# Changing a nanobody against a Clan AA aspartic protease

The target is a Clan AA aspartic protease from Chloroflexota: MGRTEVNATIIGPEVERDFTFLVDTGAVFVGLPAEAIEDLGLVPIPDGSRRFVTANGVVERDTYSAYGRLEEQGFLATVITSPIPLIGYELLENMRFRVNPVTQSLERVGDEEMWPPYQL

The starting nanobody, numbered sequentially along its chain, is: QVQLQESGGGSVQAGGSLKLSCAASGRTLIGYAIGWFRQAPGQDREFVATIGPYGRTNYADSVKGRFTISRDNAKNTGYLQMNSLKPEDTAVYYCAALPSSRRTSASDVDYWGQGTQVTVSS

Backbone model:
């Protein structure tokens, strides 16, 4: 449907990099190209390979752990390889963000804010 | 909005020890470096130490070997263990959140604490 991009910093043990992420539905993961994972110095989680059910069947991926910052808010995420930078919508919701479906932009949700569903 | 609150300040005799704590609230610091700066009367804030999310540390030369910075990400808290204190260490100590443990300038600080007084008497 709509396409939403967000900017965030991913922080490795020695190196930090900014990325423009495409928001991906149905996931809590961060996806990064393998070269970016290597450049950040991320180390695979020991015994952390996971099987993922995808539209094209079951795949097995190594997983990584990385810190990040988005809109000045820190997070810790599981990282997997992806052809392009992706950030899971569930991760954004856990950080108290929502996508505005009209503007295709990220909006912060306050503690006292009631976020109504978009309905007709 | 991150709010930083220092504790553990006080008075000690030279050669003594203190441990400062910095509790963060509002948002987590897990994507930030935690730092300590200090300000003596009539002087600018001076870098003391930083620790990154992965535990990389930097120290000012004046405190190396005497001070140890640490963090507990689960408690959203930073610590500064100060040993072998000297009268020259007397200052207000400020907790800070920074984008990187490589940043050592006060102008790089994103969020400041309110400060805690440390006084070291001869």
């Amino acid at each position: 449907m709509g396409r939403t991009e967000v900017n965030a910093t991913i922080i490795g043990p020695e190196v930090e990099r900014d990325f423009t992420f495409l928001v991906d539905t149905g996931a809590v993961f961060v996806g990064l190209p393998a070269e970016a994972i290597e450049d950040l110095g991320l180390v695979p989680i020991p015994d952390g390979s996971r099987r993922f059910v995808t539209a094209n069947g079951v795949v097995e991926r190594d997983t990584y752990s990385a810190y990040g910052r988005l809109e000045e808010q820190g997070f810790l995420a599981t990282v997997i390889t992806s052809p392009i930078p992706l950030i899971g919508y569930e991760l954004l919701e856990n950080m108290r963000f929502r996508v505005n479906p009209v503007t295709q932009s990220l909006e912060r949700v306050g503690d006292e804010e009631m976020w109504p569903p978009y309905q007709l | 909005q991150v709010q930083l609150q220092e504790s553990g300040g006080g008075s000690v005799q030279a050669g003594g020890s203190l441990k400062l704590s910095c509790a963060a609230s509002g948002r987590t610091l897990i994507g930030y470096a935690i730092g300590w700066f200090r300000q003596a009367p009539g002087q600018d804030r001076e870098f003391v130490a930083t620790i990154g999310p992965y535990g990389r540390t930097n120290y000012a030369d004046s405190v190396k070997g005497r001070f140890t910075i640490s963090r507990d990400n689960a408690k959203n808290t930073g610590y500064l263990q100060m040993n072998s204190l000297k009268p020259e260490d007397t200052a207000v100590y400020y907790c800070a959140a920074l984008p990187s443990s490589r940043r050592t300038s006060a102008s790089d600080v994103d969020y400041w604490g309110q400060g805690t007084q440390v006084t070291v008497s001869s």

All structures and binding outcomes here are computer predictions, not lab measurements.

## Trial 1: Gly26 to Glu, Ile30 to Leu

In the binder's CDR1 loop, Gly26 has no stable contact, while Ile30 rests against target Tyr67, Gly74, Phe75 and Leu76. With Glu and Leu in their places, predicted association is on par with the starting design, which stays the best design so far.

Leu30 keeps only target Tyr67 and Phe75, but binder Thr28 picks up Gly74, perhaps compensating. Glu26 sits near the target's similarly charged Asp111.

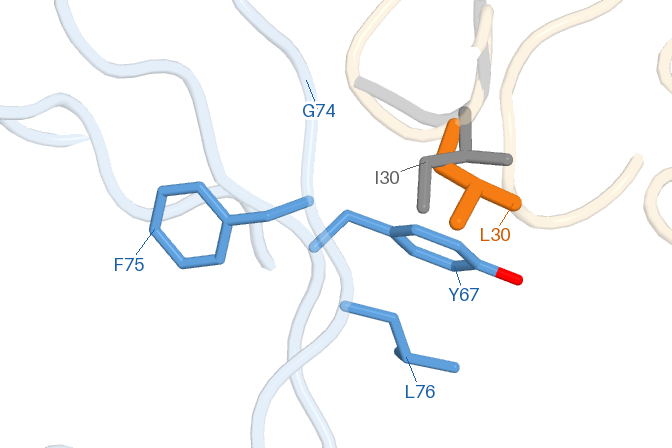
Ile30 to Leu, with the old side chain gray, the new one orange, and target Tyr67, Gly74, Phe75 and Leu76 blue. Dashes in these pictures mark polar contacts in a single prediction; the text follows the consensus of the predictions, so the two can differ.

## Trial 2: Ile30 to Arg, Tyr54 to Phe, Arg56 to Gln, Ser100 to Thr

Tyr54, in CDR2, hydrogen-bonds to the backbone of target Ile11 and lies against Ile11, Gly12, Pro13 and Tyr67. Binder Ile30 shares Tyr67, while Arg56 and Ser100 graze target Glu14 and Glu16, respectively. With these four changes, modelled binding comes out weaker.

No reliable bound structure emerges. Putting a charge on a hydrophobic patch and removing the tyrosine hydroxyl are both plausible costs.

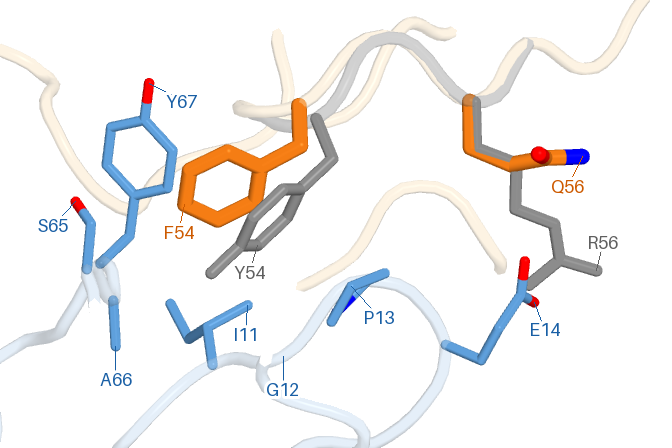
Tyr54 to Phe and Arg56 to Gln, overlaid on the earlier pose beside target Ile11, Glu14 and Tyr67.

## Trial 3: Ile30 to His, Tyr54 to Ser

Both original residues touch the target's Tyr67. Swapped into the starting design, His and Ser are predicted to impair binding.

Their placement is uncertain, but polar histidine and small serine probably give up hydrophobic packing.

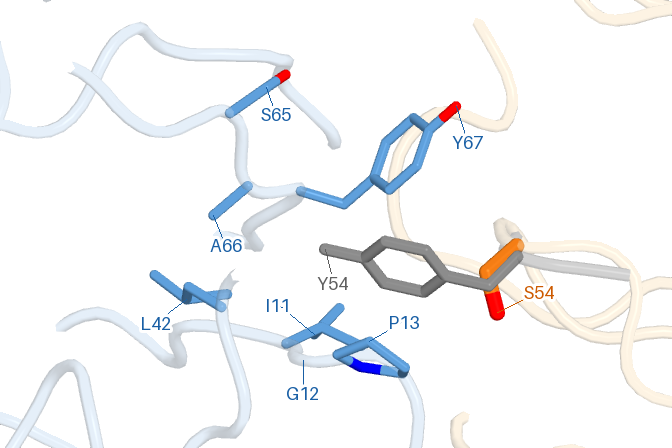
Tyr54 to Ser, overlaid on the earlier pose near target Ile11, Pro13 and Tyr67.

## Trial 4: Tyr32 to Ile, Pro53 to Ile

Binder Tyr32 lies against target Arg69 and Glu72, hydrogen-bonding to the latter's backbone, and binder Pro53 meets target Tyr67. Both become isoleucine, and the computed outcome is a decline in binding.

The new contacts are unresolved. Isoleucine's side chain cannot hydrogen-bond, and losing proline may loosen CDR2.

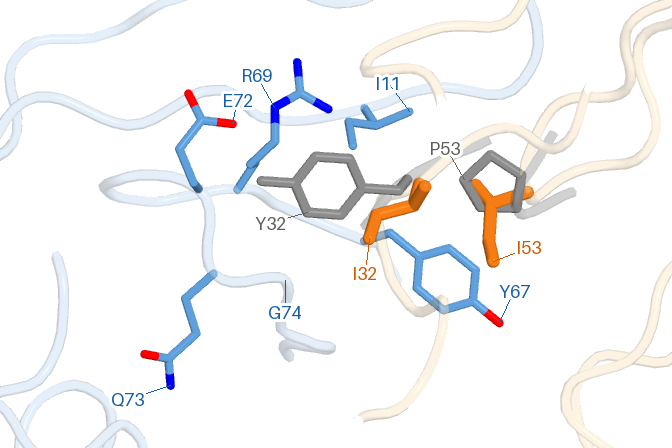
Tyr32 to Ile and Pro53 to Ile, with target Tyr67, Arg69 and Glu72.

## Trial 5: Tyr32 to Phe, Tyr54 to Ile

Each of these binder tyrosines hydrogen-bonds to the target's backbone. For the binder carrying Phe and Ile instead, predicted association is disfavored relative to the starting design.

The binder cannot be placed with confidence. Both hydroxyls are gone, which may matter even though position 32 keeps its ring.

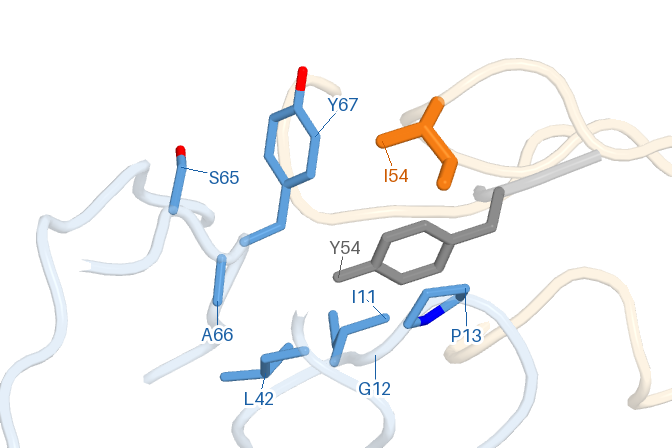
Tyr54 to Ile beside target Ile11, Pro13 and Tyr67.

## Trial 6: Tyr54 to Met, Ser100 to Arg

Tyr54 covers the target's Ile11 to Pro13 stretch, while Ser100, in CDR3, only brushes target Glu16. With Met and Arg, computed binding comes out weaker.

There is no dependable structure to inspect. Flexible methionine may be a poor substitute for a flat ring, or arginine may crowd its neighbors.

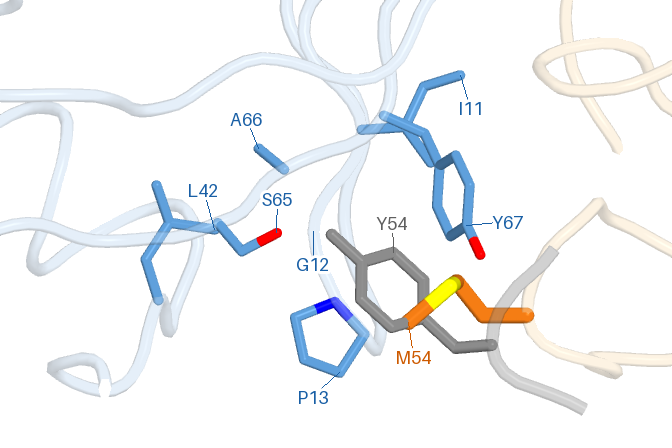
Tyr54 to Met near target Ile11, Gly12, Pro13 and Tyr67.

## Trial 7: Thr28 to Phe, Ile30 to Met, Arg56 to Tyr, Tyr111 to Leu

Thr28 and Ile30 sit along the target strand containing Gly74. Binder Arg56 grazes target Glu14, and Tyr111 hydrogen-bonds to target Glu72. Together, the replacements impair predicted binding.

The geometry is uncertain, but added bulk at 28 or the lost hydroxyl at 111 could contribute.

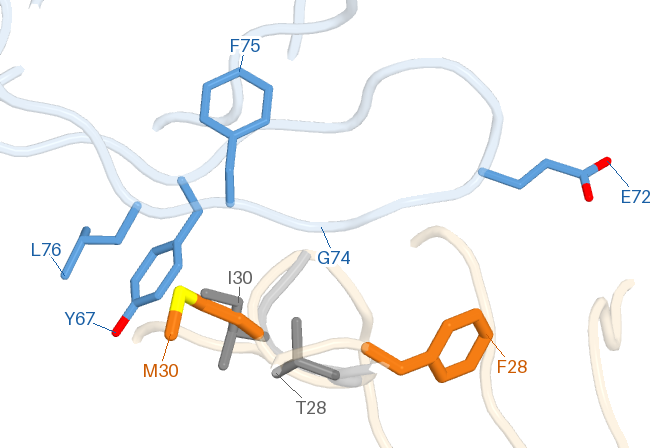
Ile30 to Met and Thr28 to Phe, with target Tyr67, Gly74 and Phe75.

## Trial 8: Ser100 to Ala, Arg102 to Glu

In CDR3, Ser100 skims target Glu16, while Arg102 forms a salt bridge with target Glu14 and hydrogen-bonds to its backbone. They become Ala and Glu. The predicted outcome is an improvement, making this the best design so far.

Glu102 hardly reaches Glu14, but the backbones of binder Ala100 and Ser101 hydrogen-bond to Glu16, and binder Arg56 now pairs with Glu14. A better-seated loop may outweigh the lost arginine contacts, though neither change is tested alone.

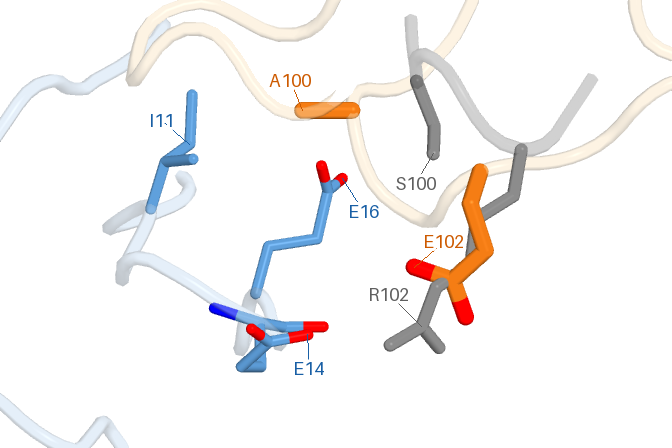
Arg102 to Glu and Ser100 to Ala, with target Ile11, Glu14 and Glu16.

## Trial 9: Ile30 to Tyr, Pro99 to Tyr

In the design with Ala100 and Glu102, Ile30 contacts target Tyr67, Gly74 and Phe75, and Pro99 lightly touches target Glu16 and Arg69. For the binder carrying two new tyrosines, modelled association is strongly disfavored.

No trustworthy arrangement results. The rings may be too large, or CDR3 may depend on proline for its shape.

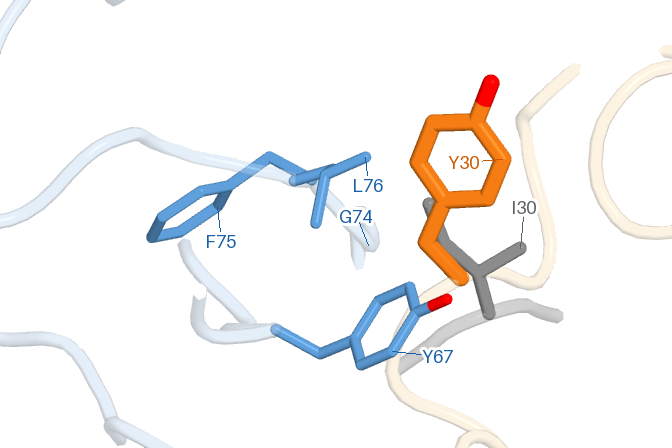
Ile30 to Tyr beside target Tyr67, Gly74 and Phe75.

## Trial 10: Pro53 to Leu, Tyr111 to Gln

Pro53 leans on target Tyr67, and Tyr111 hydrogen-bonds to target Glu72. With Leu and Gln, predicted binding comes out far weaker than for the best design so far.

The contacts cannot be read reliably. Leucine might distort CDR2, and glutamine might fall short of Glu72.

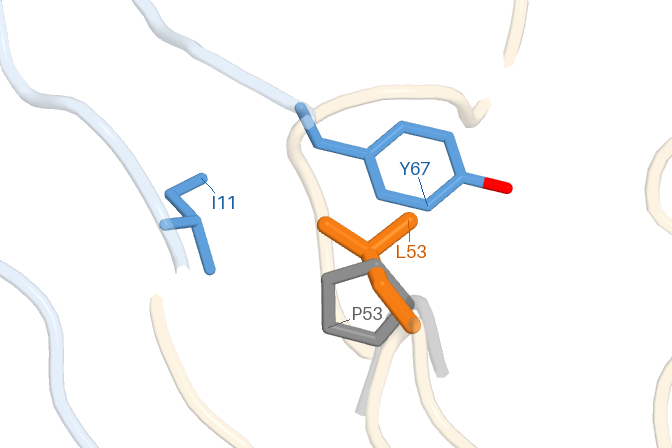
Pro53 to Leu near target Ile11 and Tyr67.

## Trial 11: Arg27 to Val, Tyr32 to Asn, Arg56 to Ser, Glu102 to Asp

Arg27 touches target Glu72 and Gln73, near the target's positive Arg108. Binder Tyr32 covers target Arg69 and Glu72, Arg56 pairs with target Glu14, and Glu102 brushes that same glutamate. Swapped in together, the changes severely impair computed binding.

Without a credible structure the cause stays open, though losing the Tyr32 ring is a reasonable suspect.

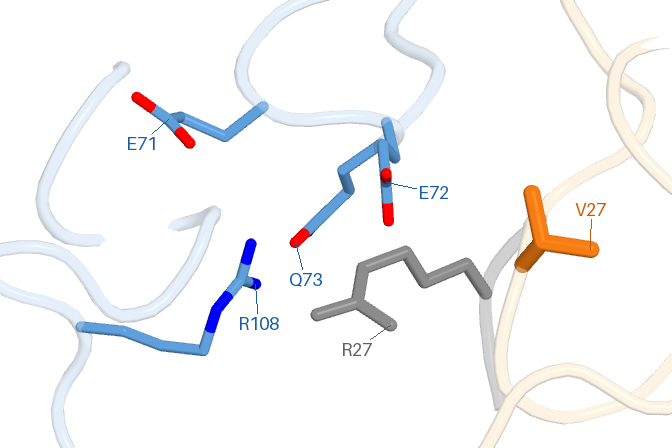
Arg27 to Val, overlaid on the earlier pose near target Glu72, Gln73 and Arg108.

## Trial 12: Tyr32 to Ser, Ser101 to Thr

Tyr32 spans target Arg69 and Glu72, and Ser101's backbone bonds to target Glu16. They become Ser and Thr, and the expected outcome is a steep decline in binding.

The bound position is unclear. Serine keeps a hydroxyl but probably cannot reach as far as tyrosine, and branched threonine may disturb CDR3.

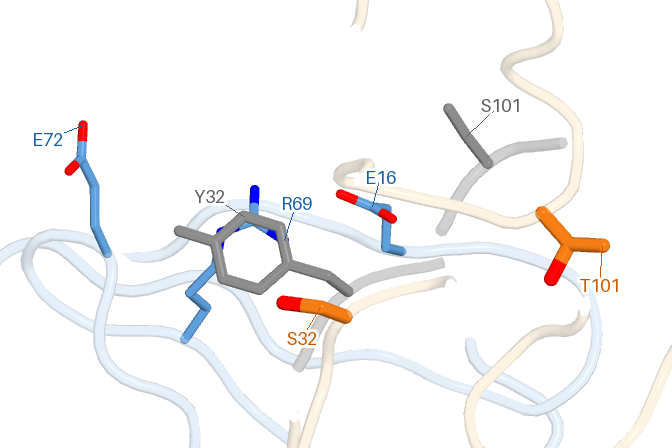
Tyr32 to Ser and Ser101 to Thr, with target Glu16, Arg69 and Glu72.

## Trial 13: Pro53 to Phe, Tyr54 to Phe

These CDR2 neighbors both contact target Tyr67, and Tyr54 currently hydrogen-bonds to the target backbone at Ile11 and Tyr67. For the binder carrying two phenylalanines, predicted association is heavily disfavored.

No firm pose is available. The missing hydroxyl, the bulk at 53, or both could be responsible.

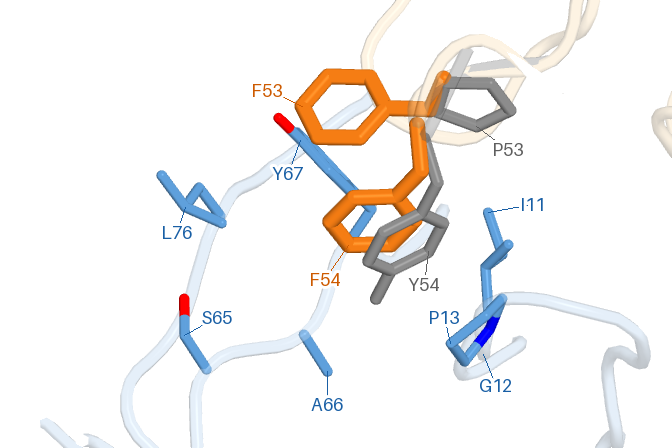
Tyr54 to Phe and Pro53 to Phe, overlaid on the earlier pose beside target Ile11, Pro13 and Tyr67.

## Trial 14: Ile30 to Pro, Tyr32 to His, Arg56 to Tyr, Ser101 to Arg

Ile30 and Tyr32 supply CDR1 packing, while Arg56 and Ser101 engage target Glu14 and Glu16. With all four replaced, modelled binding comes out much weaker.

The new interface is undetermined. Proline may bend CDR1 unfavorably, but all three binding loops change at once.

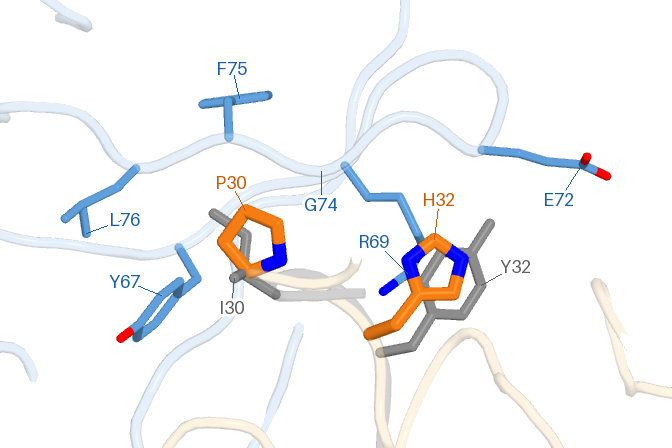
Ile30 to Pro and Tyr32 to His, with target Tyr67, Arg69, Glu72 and Phe75.

## Trial 15: Ile30 to Leu, Tyr54 to Leu

Both binder residues rest on target Tyr67, with Tyr54 also bonding to the target's backbone. Swapped into the best design so far, the leucines sharply impair predicted binding.

Their contacts are uncertain. Since Leu30 is tolerated in trial 1, losing Tyr54's ring and hydroxyl is the likelier cause.

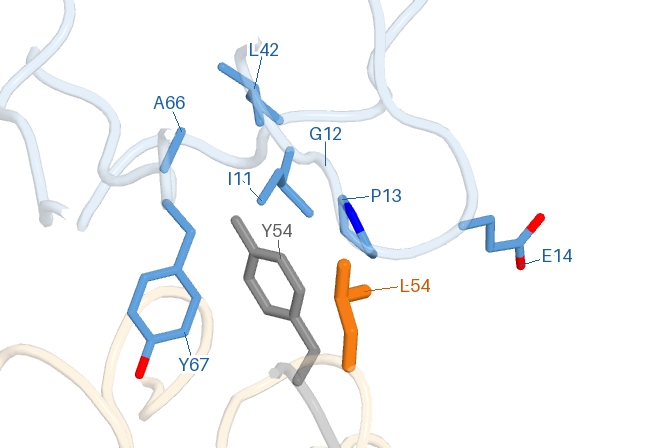
Tyr54 to Leu near target Ile11, Pro13 and Tyr67.

## Trial 16: Ala100 to Ser, Ser101 to Glu, Glu102 to Tyr, Thr104 to Ile

The backbones of Ala100 and Ser101 bond to target Glu16, Glu102 grazes target Glu14, and Thr104 has no lasting contact. All four CDR3 residues change, and the computed outcome is a decline in binding.

Both bonds to Glu16 disappear, as does binder Tyr54's bond to target Tyr67, while Tyr102 and Ile104 add little. Repulsion between the new Glu101 and target Glu16 may displace the loop.

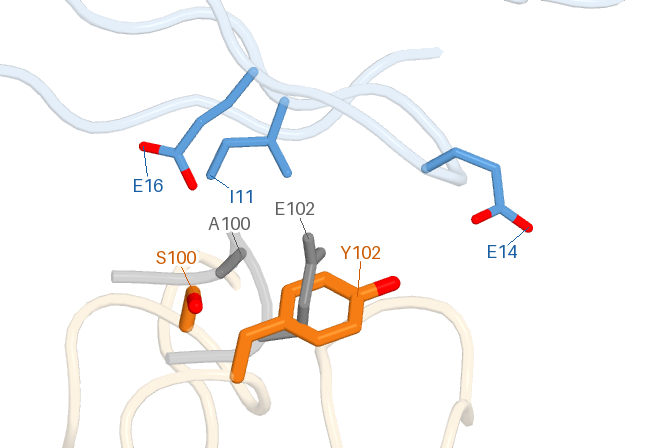
Ala100 to Ser and Glu102 to Tyr, with target Ile11, Glu14 and Glu16.

## Trial 17: Gly26 to Glu, Thr28 to Ser, Ile30 to Leu, Tyr111 to Phe

Gly26 has no consistent partner, Thr28 skims target Gly74, Ile30 meets target Tyr67, Gly74 and Phe75, and Tyr111 bonds to target Glu72. For the binder carrying these changes, predicted association is favored, and it becomes the best design so far.

Ser28 nestles against Gly74, bonding to its backbone through both side chain and backbone. The hydrogen bonds from binder position 111 to Glu72 and from Tyr54 to Tyr67 are lost. Because Glu26 and Leu30 together are neutral in trial 1, a closer fit by the smaller Ser28 is a plausible explanation, though Phe111 may contribute.

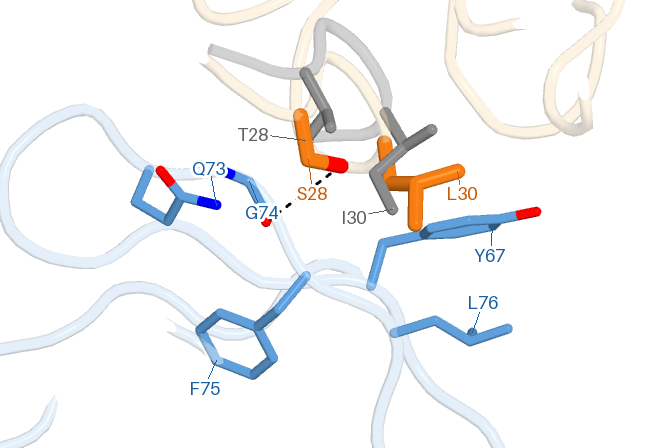
Ile30 to Leu and Thr28 to Ser, with target Tyr67, Gln73, Gly74 and Phe75.

## Trial 18: Arg27 to Leu, Arg56 to Lys

Arg27 now hydrogen-bonds to the backbone of target Glu72 but remains near target Arg108. Binder Arg56 forms a salt bridge with target Glu14. With Leu and Lys, predicted binding comes out far stronger, and both are kept.

Neither new side chain makes much contact, and binder Pro99 loses a backbone bond to target Arg69. However, the backbones of binder Glu26 and Ser28 gain hydrogen bonds to target Gln73. Removing the repulsion from Arg108 may let CDR1 settle, although the two changes are not separated.

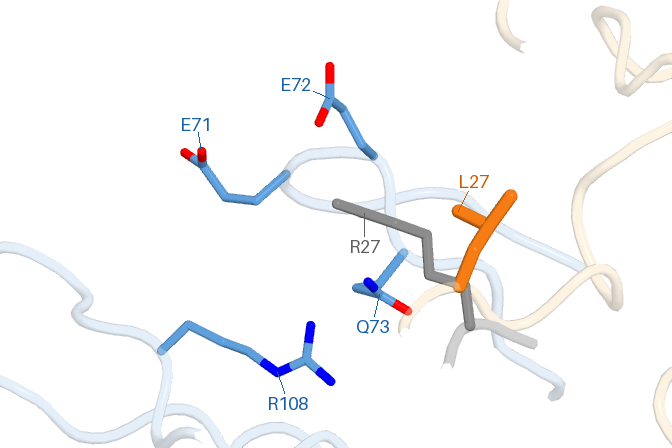
Arg27 to Leu near target Glu72, Gln73 and Arg108.

## The final design

The best design overall comes from trial 18: QVQLQESGGGSVQAGGSLKLSCAASELSLLGYAIGWFRQAPGQDREFVATIGPYGKTNYADSVKGRFTISRDNAKNTGYLQMNSLKPEDTAVYYCAALPASERTSASDVDFWGQGTQVTVSS

It carries Gly26 to Glu, Arg27 to Leu, Thr28 to Ser, Ile30 to Leu, Arg56 to Lys, Ser100 to Ala, Arg102 to Glu and Tyr111 to Phe. Its predicted binding is far better than the starting design's, with moderate confidence in the modelled interface.

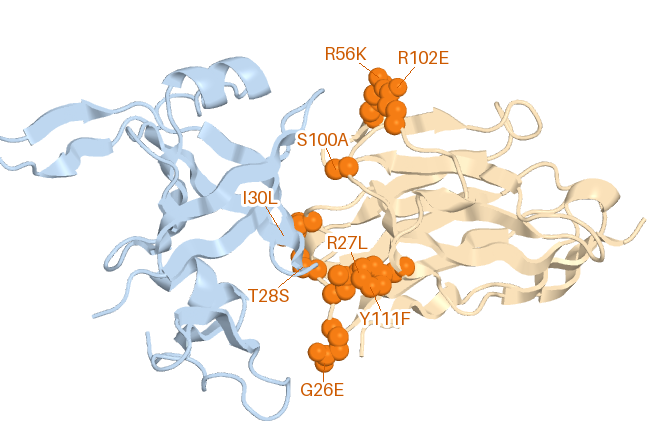
The final complex, with the target pale blue, the binder pale orange and the changed side chains as orange spheres.

## What this target wants from a binder

The predictions favor keeping three binder residues: Tyr32 against target Arg69 and Glu72, Pro53 against target Tyr67, and Tyr54 across target Ile11, Gly12, Pro13 and Tyr67. Both tyrosines combine packing with a hydrogen bond to the target's backbone. Every variant replacing one of the three fares worse, though always alongside other changes.

They also favor a CDR1 that hydrogen-bonds along target Gln73 and Gly74, with small Ser at 28, uncharged Leu at 27, and Leu or Ile at 30 against target Tyr67 and Phe75. Binder Glu26 ends up in a salt bridge with target Arg96, despite lying near target Asp111. In CDR3, compact Ala100 rests on target Ile11 and aromatic Phe111 on target Glu72. Salt bridges to target Glu14 appear dispensable.

The predictions argue against trading away either tyrosine, enlarging position 53, or placing charged, aromatic or proline residues at 30. More tentatively, they discourage a positive charge at 27 near target Arg108 and a negative charge at 101 near target Glu16.